The target was a sigma factor from Methylophaga, possibly a single domain of it: MAVQSLESLYTEHQDWLQGWIRSRLNHVEHAQDLTQETFIKILMKGREHELSSPRAYLSSIARGLLVDFFVVAQ
The starting binder was a nanobody of 119 residues, numbered sequentially along its chain: QVQLQESGGGLVQAGGSLRLSCAASGSPLSDDATGWYRQAPGKLRELVAAIEDDDDTYYADSVKGRFTISRDNAKNTVYLQMNSLKAEDTAVYYCNALLFEEGGMDFYWGQGTQVTVSS

Predicted starting complex, target first:
């Protein structure tokens, strides 16, 4: 599995993911933080390997982080 | 400017041990995540171990129980202790730091250190 897959995932998809999160939070700094946390979770799961649906995988992780974010904020 | 310097590679007999070091300058490694990758001839580079700012760790299945990643924040250095080395561990080992910067995450790579395990 290619090492640059995490860096490539970030480079190719971070703008899209940040926009996806921002549309749900309407807050730039929190969207940046959750975007970055999404990629850290991928590293810590060891799943920077080949992904057949990168954006579906990214949004799946980010959706979980959004749920946690809103639960804690209450 | 962040710079990473790996050291500790070399030739070692199967069953032996090595400790790799990744020393950083320009930014603290304690703030984000650091990973060790390896690339054997003719193979893709693979993640071997990672450590994040809260000391949570990841290990590839092929090295669990044999390798240990750790961090010494006072020296701004991340280590990879490699025990019970096997021929299949022969590779160039790279340190990678993922640092949060204004405007995004930046990735920094060392130049690599050769580990060769002989019978």
């Amino acid at each position: 599995m290619a090492v640059q897959s995490l860096e490539s995932l970030y480079t190719e998809h971070q703008d899209w993911l940040q926009g996806w999160i921002r549309s749900r939070l309407n807050h730039v700094e929190h969207a940046q933080d959750l975007t970055q946390e999404t990629f850290i979770k991928i590293l810590m799961k060891g799943r920077e390997h080949e992904l057949s649906s990168p954006r579906a995988y990214l949004s799946s992780i980010a959706r979980g982080l959004l749920v946690d974010f809103f639960v804690v904020a209450q | 400017q962040v710079q990473l310097q790996e050291s500790g590679g070399g030739l070692v007999q199967a069953g032996g041990s090595l400790r790799l070091s990744c020393a950083a300058s320009g930014s603290p490694l304690s703030d984000d995540a650091t990973g060790w990758y390896r690339q054997a001839p003719g193979k893709l580079r693979e993640l071997v171990a990672a450590i994040e700012d809260d000391d949570d760790t990841y290990y590839a299945d092929s090295v669990k129980g044999r390798f240990t990643i750790s961090r010494d924040n006072a020296k701004n250095t991340v280590y990879l202790q490699m025990n019970s080395l096997k021929a299949e561990d022969t590779a160039v080992y790279y340190c990678n730091a993922l640092l949060f910067e204004e405007g995004g995450m930046d990735f920094y790579w060392g130049q690599g250190t050769q580990v060769t395990v002989s019978s």
Structures and binding outcomes alike were computed by a prediction model; nothing here was measured in an assay.

The first design carried two swaps in CDR3 of the binder, N96E and M105L. N96 had no steady contact with the target. M105 packed against target residues Y10, Q36 and F39, and its backbone hydrogen-bonded to Y10. Against the parent, the pair was predicted to leave a poorer binder, and the parent was kept. The model gave no reliable placement for the variant, so its new contacts cannot be read. Leucine is as greasy as methionine but shorter and branched, which may have suited this pocket less well; the new charge at position 96 could equally have contributed.

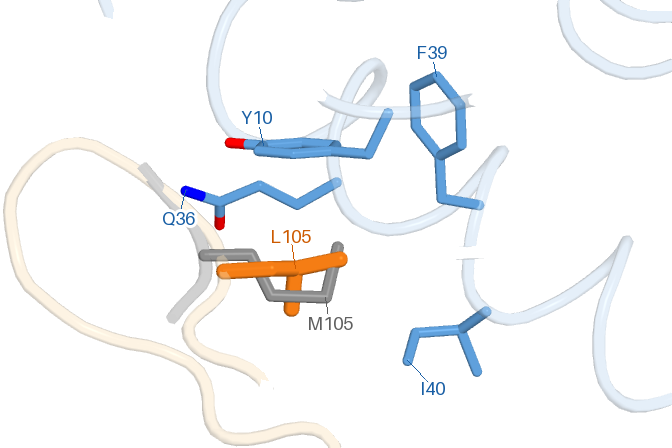
Close-up of M105L, with the old side chain in gray, the new one in orange, and target residues Y10, Q36, F39 and I40 in blue. These views use one predicted model apiece and draw its polar contacts as dashes; the text goes by what most predictions agree on, which may be fewer bonds.

The second design paired M105L with D106H, its neighbor in CDR3. M105 held the same contacts with Y10, Q36 and F39 as before, while D106 touched nothing steadily. In the model, the two swaps rendered the binder less sticky toward the target, and the parent stood. The variant's pose was again too uncertain to show what L105 or H106 did. M105L was common to both designs so far, but each time it had a partner, so its own share of the predicted loss stayed unresolved.

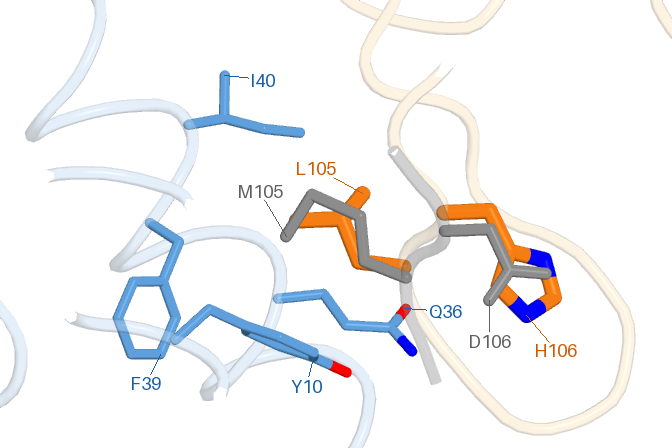
Close-up of M105L and D106H, with target residues Y10, Q36, F39 and I40.

The third design changed two CDR2 residues, E52P and Y58R. E52 packed on target residue M44, and Y58 lay across M44, K45 and G46. With these swaps made, the binder was predicted to bind the target worse, so neither was carried forward. No trustworthy pose emerged for P52 or R58. A likely reason is that arginine gave up the aromatic surface that tyrosine had laid over M44 and its neighbors, though proline at 52 may also have disturbed the loop.

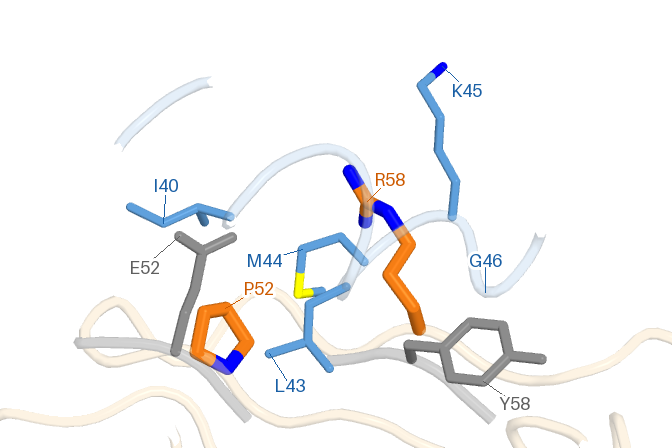
Close-up of Y58R and E52P, with target residues I40, L43, M44, K45 and G46.

The fourth design combined A50V in CDR2 with F100M in CDR3. A50 packed on target residue L43, and F100 on Q36 and I40. Our calculations indicated that the pair disfavored complex formation with the target, and the parent was retained. The model did not settle on a dependable arrangement for either new residue. Both replacements were still apolar, so lost greasiness is a poor explanation; the altered size and shape are more plausible, with no way to say which position mattered more.

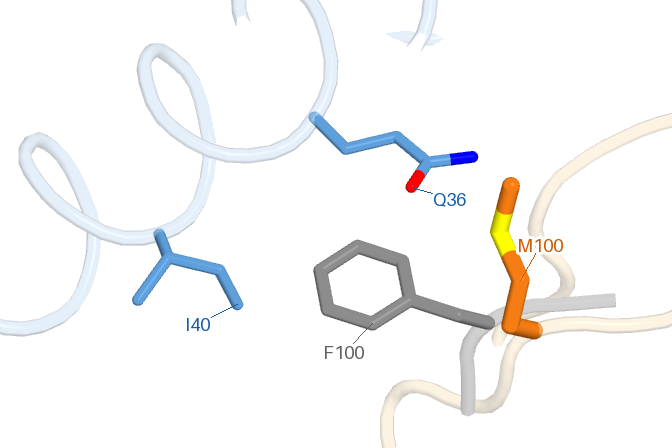
Close-up of F100M, laid onto the earlier design's pose, with target residues Q36 and I40.

The fifth design carried Y58F in CDR2 and F100L in CDR3. Y58 packed on M44, K45 and G46 of the target, and F100 on Q36 and I40. It would seem that the two swaps together left predicted affinity about where it was, and the parent was not replaced. F58 kept all three of tyrosine's contacts, while L100 kept Q36 but lost I40. The ring at position 58, rather than its hydroxyl, probably supplied most of the packing there.

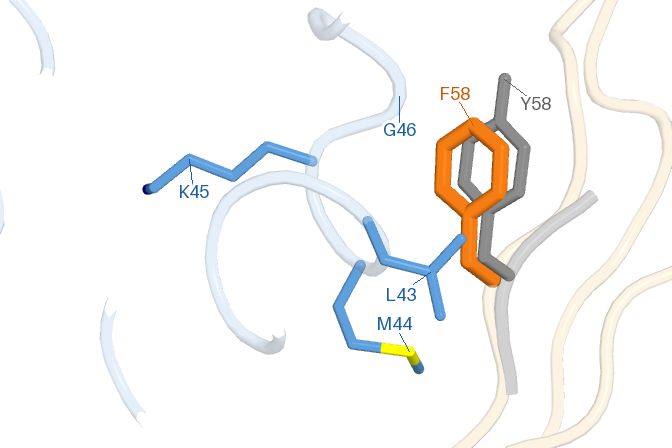
Close-up of Y58F, with target residues L43, M44, K45 and G46.

The sixth design joined D32R in CDR1 to L98I in CDR3. D32 had no steady contact with the target, and L98 packed on L43. Judged against the parent, the variant's predicted hold on the target was far firmer, and both swaps were carried forward into a new parent. R32 formed a salt bridge with target residue E37 and also packed on I40, while I98 shifted its packing from L43 to I40. Replacing a negative charge with a positive one beside an acidic residue is a likely part of the gain, but the two swaps were not separated.

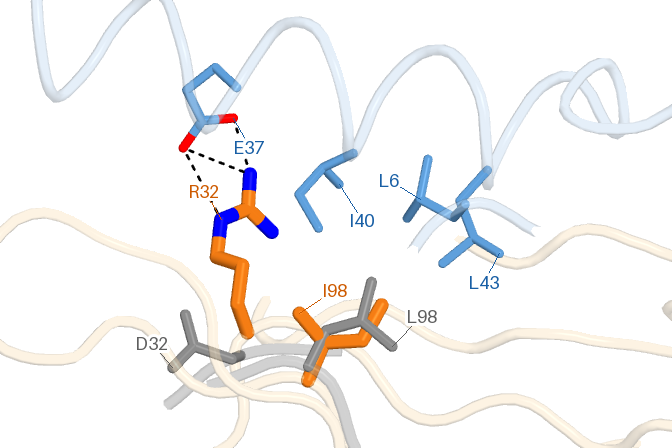
Close-up of L98I and D32R, with target residues L6, E37, I40 and L43.

The seventh design made R32L in CDR1 and G103R in CDR3 on this new parent. R32 held the salt bridge to E37 and the packing on I40; G103 made only slight contact with Y10, Q32 and Q36 of the target. Against the parent, the pair was predicted to leave a far poorer binder, and R32 and G103 were kept. Neither new residue had a placement that could be relied on. Leucine cannot pair with the charge on E37, which probably cost something, but a bulky arginine in place of glycine may have done harm as well.

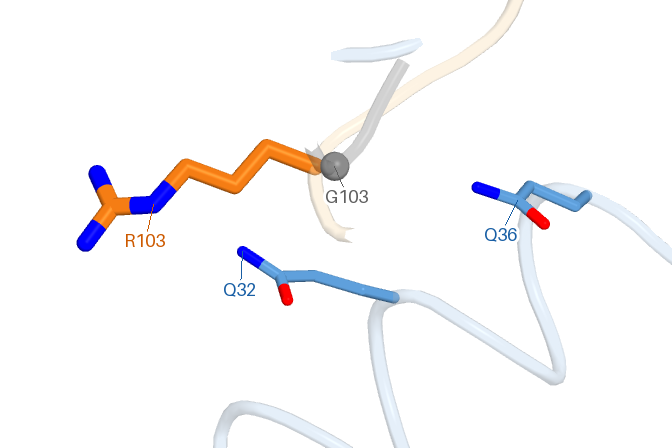
Close-up of G103R, with target residues Q32 and Q36.

The eighth design combined D56G in CDR2 with G104R in CDR3. D56 packed on target residue M44, and the backbone of G104 hydrogen-bonded to Q36. In the model, these swaps rendered the binder less sticky toward the target, and the parent remained. The whole pose shifted: G56 touched nothing steadily, R104 only grazed Y10, and R32 lost both its salt bridge with E37 and its packing on I40. A33 gained contact with I40, and A50 moved from L43 to M44, but E52 now sat near E37, a pairing of like charges. The lost salt bridge fits the weaker prediction.

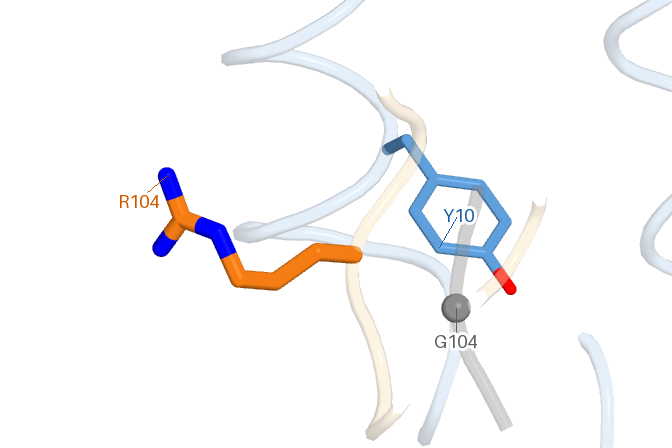
Close-up of G104R, with the old binder laid onto the new pose and target residue Y10 drawn.

The ninth design carried Y58D in CDR2 and F100L in CDR3. Y58 still covered M44, K45 and G46 of the target, and F100 packed on Q36 and I40. With both swaps made, the binder was predicted to bind the target far worse, so the parent was unchanged. The variant's contacts could not be read with any confidence. F100L had been close to neutral alongside Y58F in the original parent, which points toward Y58D: aspartate is small and charged, and offers no ring to pack on M44.

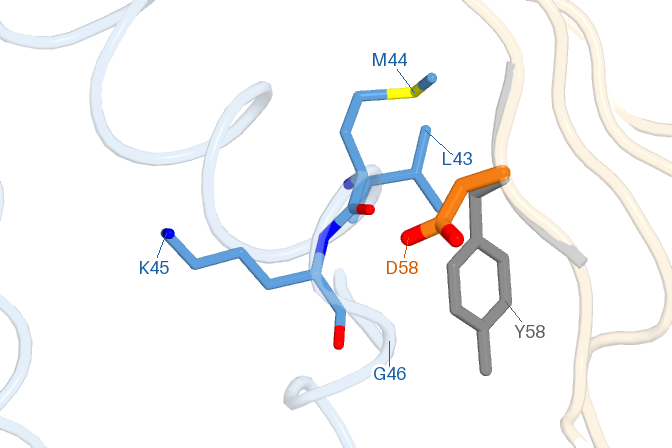
Close-up of Y58D, laid onto the earlier design's pose, with target residues L43, M44, K45 and G46.

The tenth design made R32G in CDR1 and D56P in CDR2. R32 bridged to E37 and packed on I40, while D56 packed on M44. Our calculations indicated that the pair strongly disfavored complex formation with the target, and neither swap was kept. The model offered no firm pose for G32 or P56. Glycine has no side chain with which to meet either E37 or I40, a probable source of loss, although proline in CDR2 may have added to it.

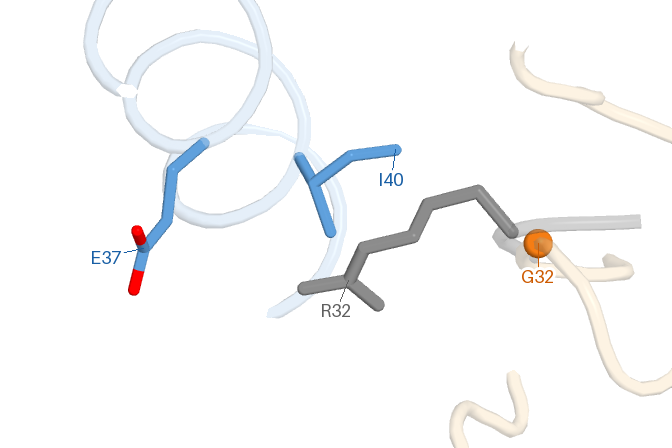
Close-up of R32G, with target residues E37 and I40.

The eleventh design carried adjacent CDR3 swaps, G104R and M105L. The G104 backbone hydrogen-bonded to Q36 of the target; M105 packed on Y10, Q36 and F39, with its backbone bonded to Y10. It would seem that the two swaps left predicted affinity far lower, and the parent was kept. The new contacts were not resolved. Arginine brought bulk and charge to a tight spot held by glycine, which may have upset this stretch of the loop, but the contribution of M105L cannot be separated.

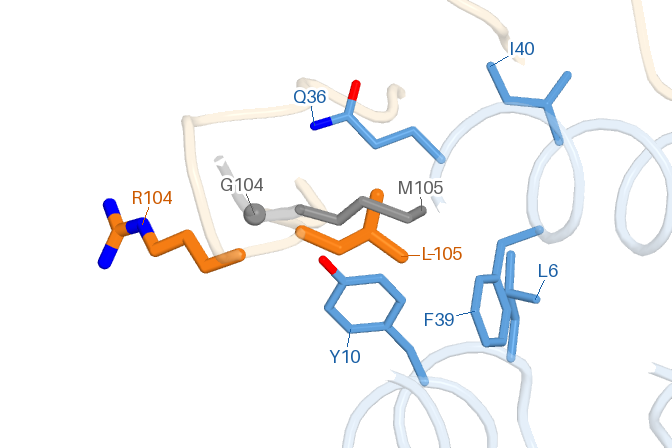
Close-up of M105L and G104R, with target residues L6, Y10, Q36, F39 and I40.

The twelfth design paired Y58F in CDR2 with F107R in CDR3. Y58 packed on M44, K45 and G46, and F107 on target residues L6, E7 and Y10. Judged against the parent, the variant's predicted hold on the target was far looser, and both original residues stayed. Neither F58 nor R107 could be placed with assurance. Since Y58F had been part of a near-neutral pair earlier, F107R is the likelier cause: it put a charge where an aromatic ring had met L6 and Y10.

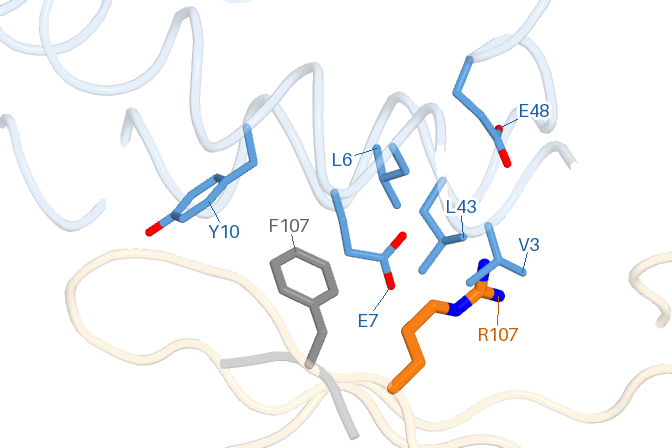
Close-up of F107R, with target residues V3, L6, E7, Y10, L43 and E48.

The thirteenth design combined A50W in CDR2 with F100N in CDR3. A50 packed on L43 of the target, and F100 on Q36 and I40. Against the parent, the pair was predicted to leave a far poorer binder, and the parent was retained. The variant had no pose firm enough to interpret. Tryptophan is far larger than alanine and may not have fitted against L43, while asparagine replaced a greasy side chain with a polar one; either could account for the result.

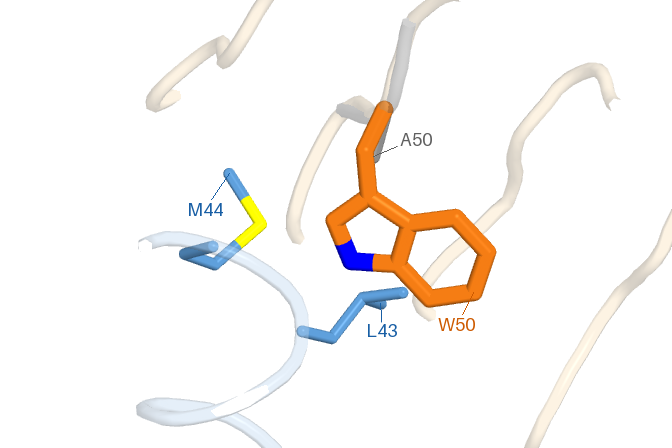
Close-up of A50W, laid onto the earlier design's pose, with target residues L43 and M44.

The fourteenth design carried T57A in CDR2 and F100L in CDR3. T57 had only a glancing contact with M44, and F100 packed on Q36 and I40. In the model, the two swaps rendered the binder stickier toward the target, and both were carried forward into a new parent. A57 touched M44 as lightly as threonine had, and L100 kept Q36 but not I40. Elsewhere, the backbone of E101 gained a hydrogen bond to Q36 and M105 added packing on I40, while E52 lost I40 and D56 lost M44. The CDR3 gains may outweigh the CDR2 losses, but neither swap can be credited alone.

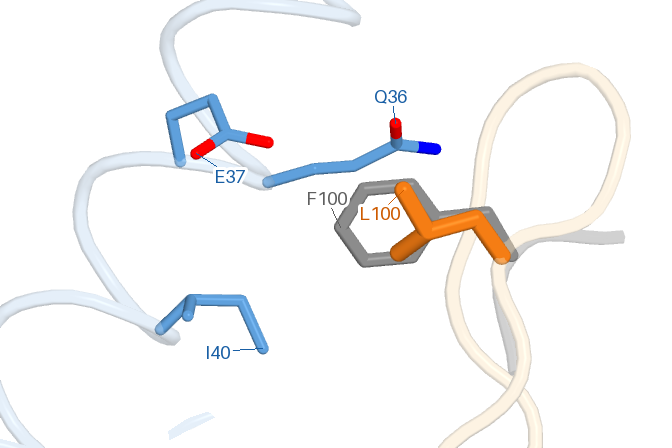
Close-up of F100L, with target residues Q36, E37 and I40.

The fifteenth design made R32L in CDR1 and Y58F in CDR2. R32 held its salt bridge with E37 and its packing on I40, and Y58 covered M44, K45 and G46. With these swaps made, the binder was predicted to bind the target far worse, and the parent stood. F58 kept every contact of tyrosine, whereas L32 touched nothing steadily; I98 lost I40, and L100 traded Q36 for I40. The loss therefore probably lay mostly with R32L, which removed the charge facing E37.

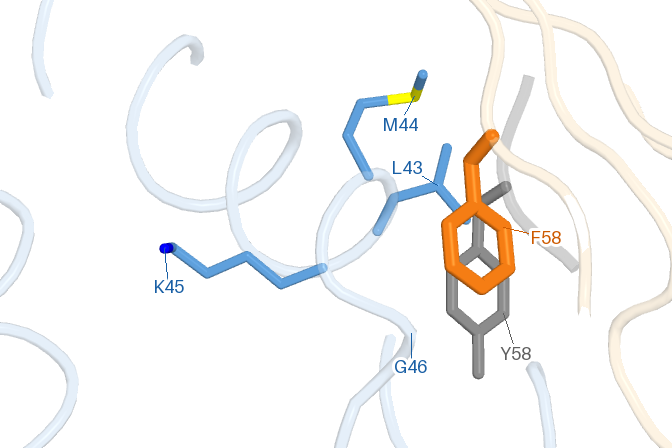
Close-up of Y58F, with target residues L43, M44, K45 and G46.

The sixteenth design joined Y58E in CDR2 to G103L in CDR3. Y58 packed on M44, K45 and G46 of the target, and G103 lightly touched Y10, Q32 and Q36. Our calculations indicated that the pair strongly disfavored complex formation with the target, so it was not adopted. No dependable contacts were available for E58 or L103. Glutamate might have attracted K45, but it lacked the aromatic surface that tyrosine offered M44; the added bulk at 103 remains another possible cause.

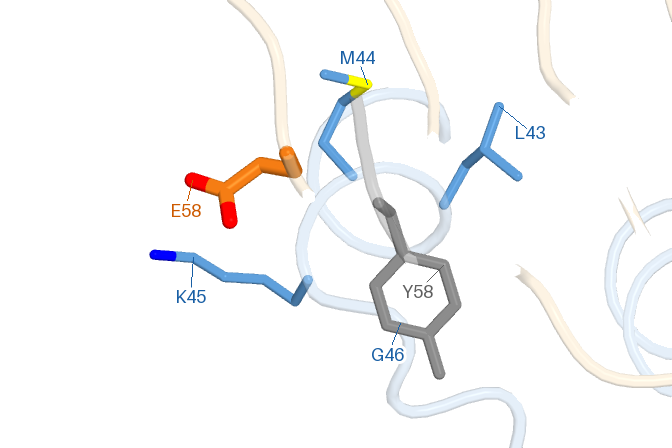
Close-up of Y58E, with target residues L43, M44, K45 and G46.

The seventeenth design carried E52N in CDR2 and E101R in CDR3. E52 packed on M44, and the backbone of E101 hydrogen-bonded to Q36. It would seem that the two swaps left predicted affinity lower, and the parent was kept. N52 still packed on M44, but R101 only brushed Q36 and its backbone bond was gone. R32 also lost its salt bridge with E37, and L100 its packing on Q36. These losses fit the outcome, though they do not show which swap set them off.

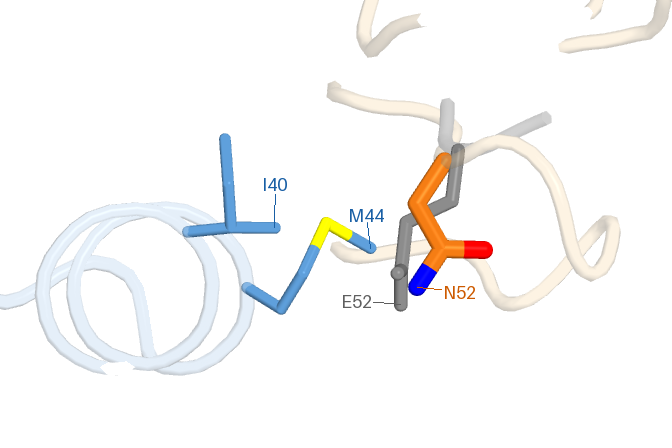
Close-up of E52N, with target residues I40 and M44.

The eighteenth design combined Y58N in CDR2 with M105L in CDR3. Y58 packed on M44, K45 and G46; M105 packed on Y10, Q36, F39 and I40, with its backbone bonded to Y10. Judged against the parent, the variant's predicted hold on the target was far looser, and neither swap was kept. The N58 side chain hydrogen-bonded to the backbone of L43 and M44 but packed only on M44. L105 kept the backbone bond and its contacts with Y10 and Q36, yet lost F39 and I40. E52 gained I40, while the backbones of E101 and G104 both lost their bonds to Q36. The new polar contacts probably did not repay the lost packing and CDR3 bonds.

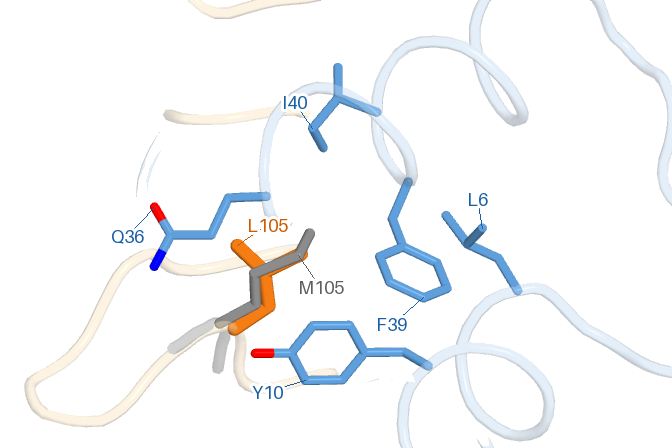
Close-up of M105L, with target residues L6, Y10, Q36, F39 and I40.

The nineteenth design made two CDR3 swaps, I98A and D106H. I98 packed on target residue I40, and D106 had no steady contact. Against the parent, the pair was predicted to leave a far poorer binder, and the parent was unchanged. The model gave no clear view of either new residue. Alanine is much smaller than isoleucine and would be expected to fill less space against I40, but D106H came with it and may have contributed.

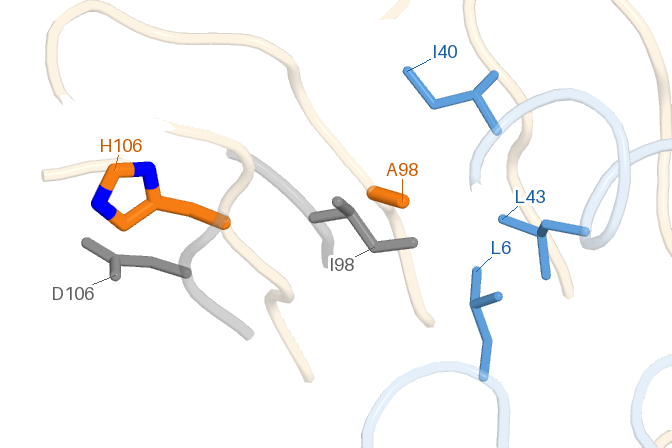
Close-up of I98A and D106H, with target residues L6, I40 and L43.

The overall best was therefore the parent from the fourteenth design, which carried D32R, L98I, T57A and F100L relative to the start. It was predicted to bind far better than the starting nanobody, with moderate confidence in its modelled interface: QVQLQESGGGLVQAGGSLRLSCAASGSPLSDRATGWYRQAPGKLRELVAAIEDDDDAYYADSVKGRFTISRDNAKNTVYLQMNSLKAEDTAVYYCNAILLEEGGMDFYWGQGTQVTVSS

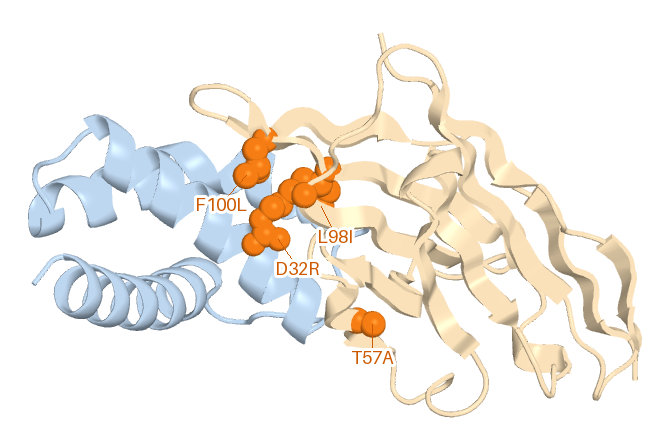
The whole final complex, with the target in pale blue, the binder in pale orange, and the side chains that differ from the start shown as orange spheres.

Taken together, the predictions favor a binder that meets this target with a mostly greasy surface and one well-placed positive charge. In CDR1, position 32 appears to need arginine, which faces the acidic E37 and packs on I40; designs with leucine or glycine there fared far worse, always with a second swap present. In CDR2, position 58 favors an aromatic ring over M44, K45 and G46. Phenylalanine preserved tyrosine's contacts wherever they could be read, while arginine, aspartate, glutamate and asparagine all appeared in weaker designs. Position 50 seems best left as a small alanine against L43, since both valine and tryptophan came with losses, though each was paired with a change at 100.

In CDR3, the predictions favor isoleucine at 98 against I40, leucine at 100 against Q36, methionine at 105 across Y10, Q36, F39 and I40, and phenylalanine at 107 against L6, E7 and Y10. M105L appeared in four weaker designs, never alone, so methionine is a cautious preference. Glycines at 103 and 104 are also best kept: bulkier residues there accompanied losses every time, and the backbones of E101 and G104 both bond to Q36. What to avoid, on this evidence, is charge in place of the rings at 58 and 107, loss of the positive charge at 32, and bulk at 50, 103 or 104. Because every design changed two positions at once, these remain preferences of the model rather than settled rules.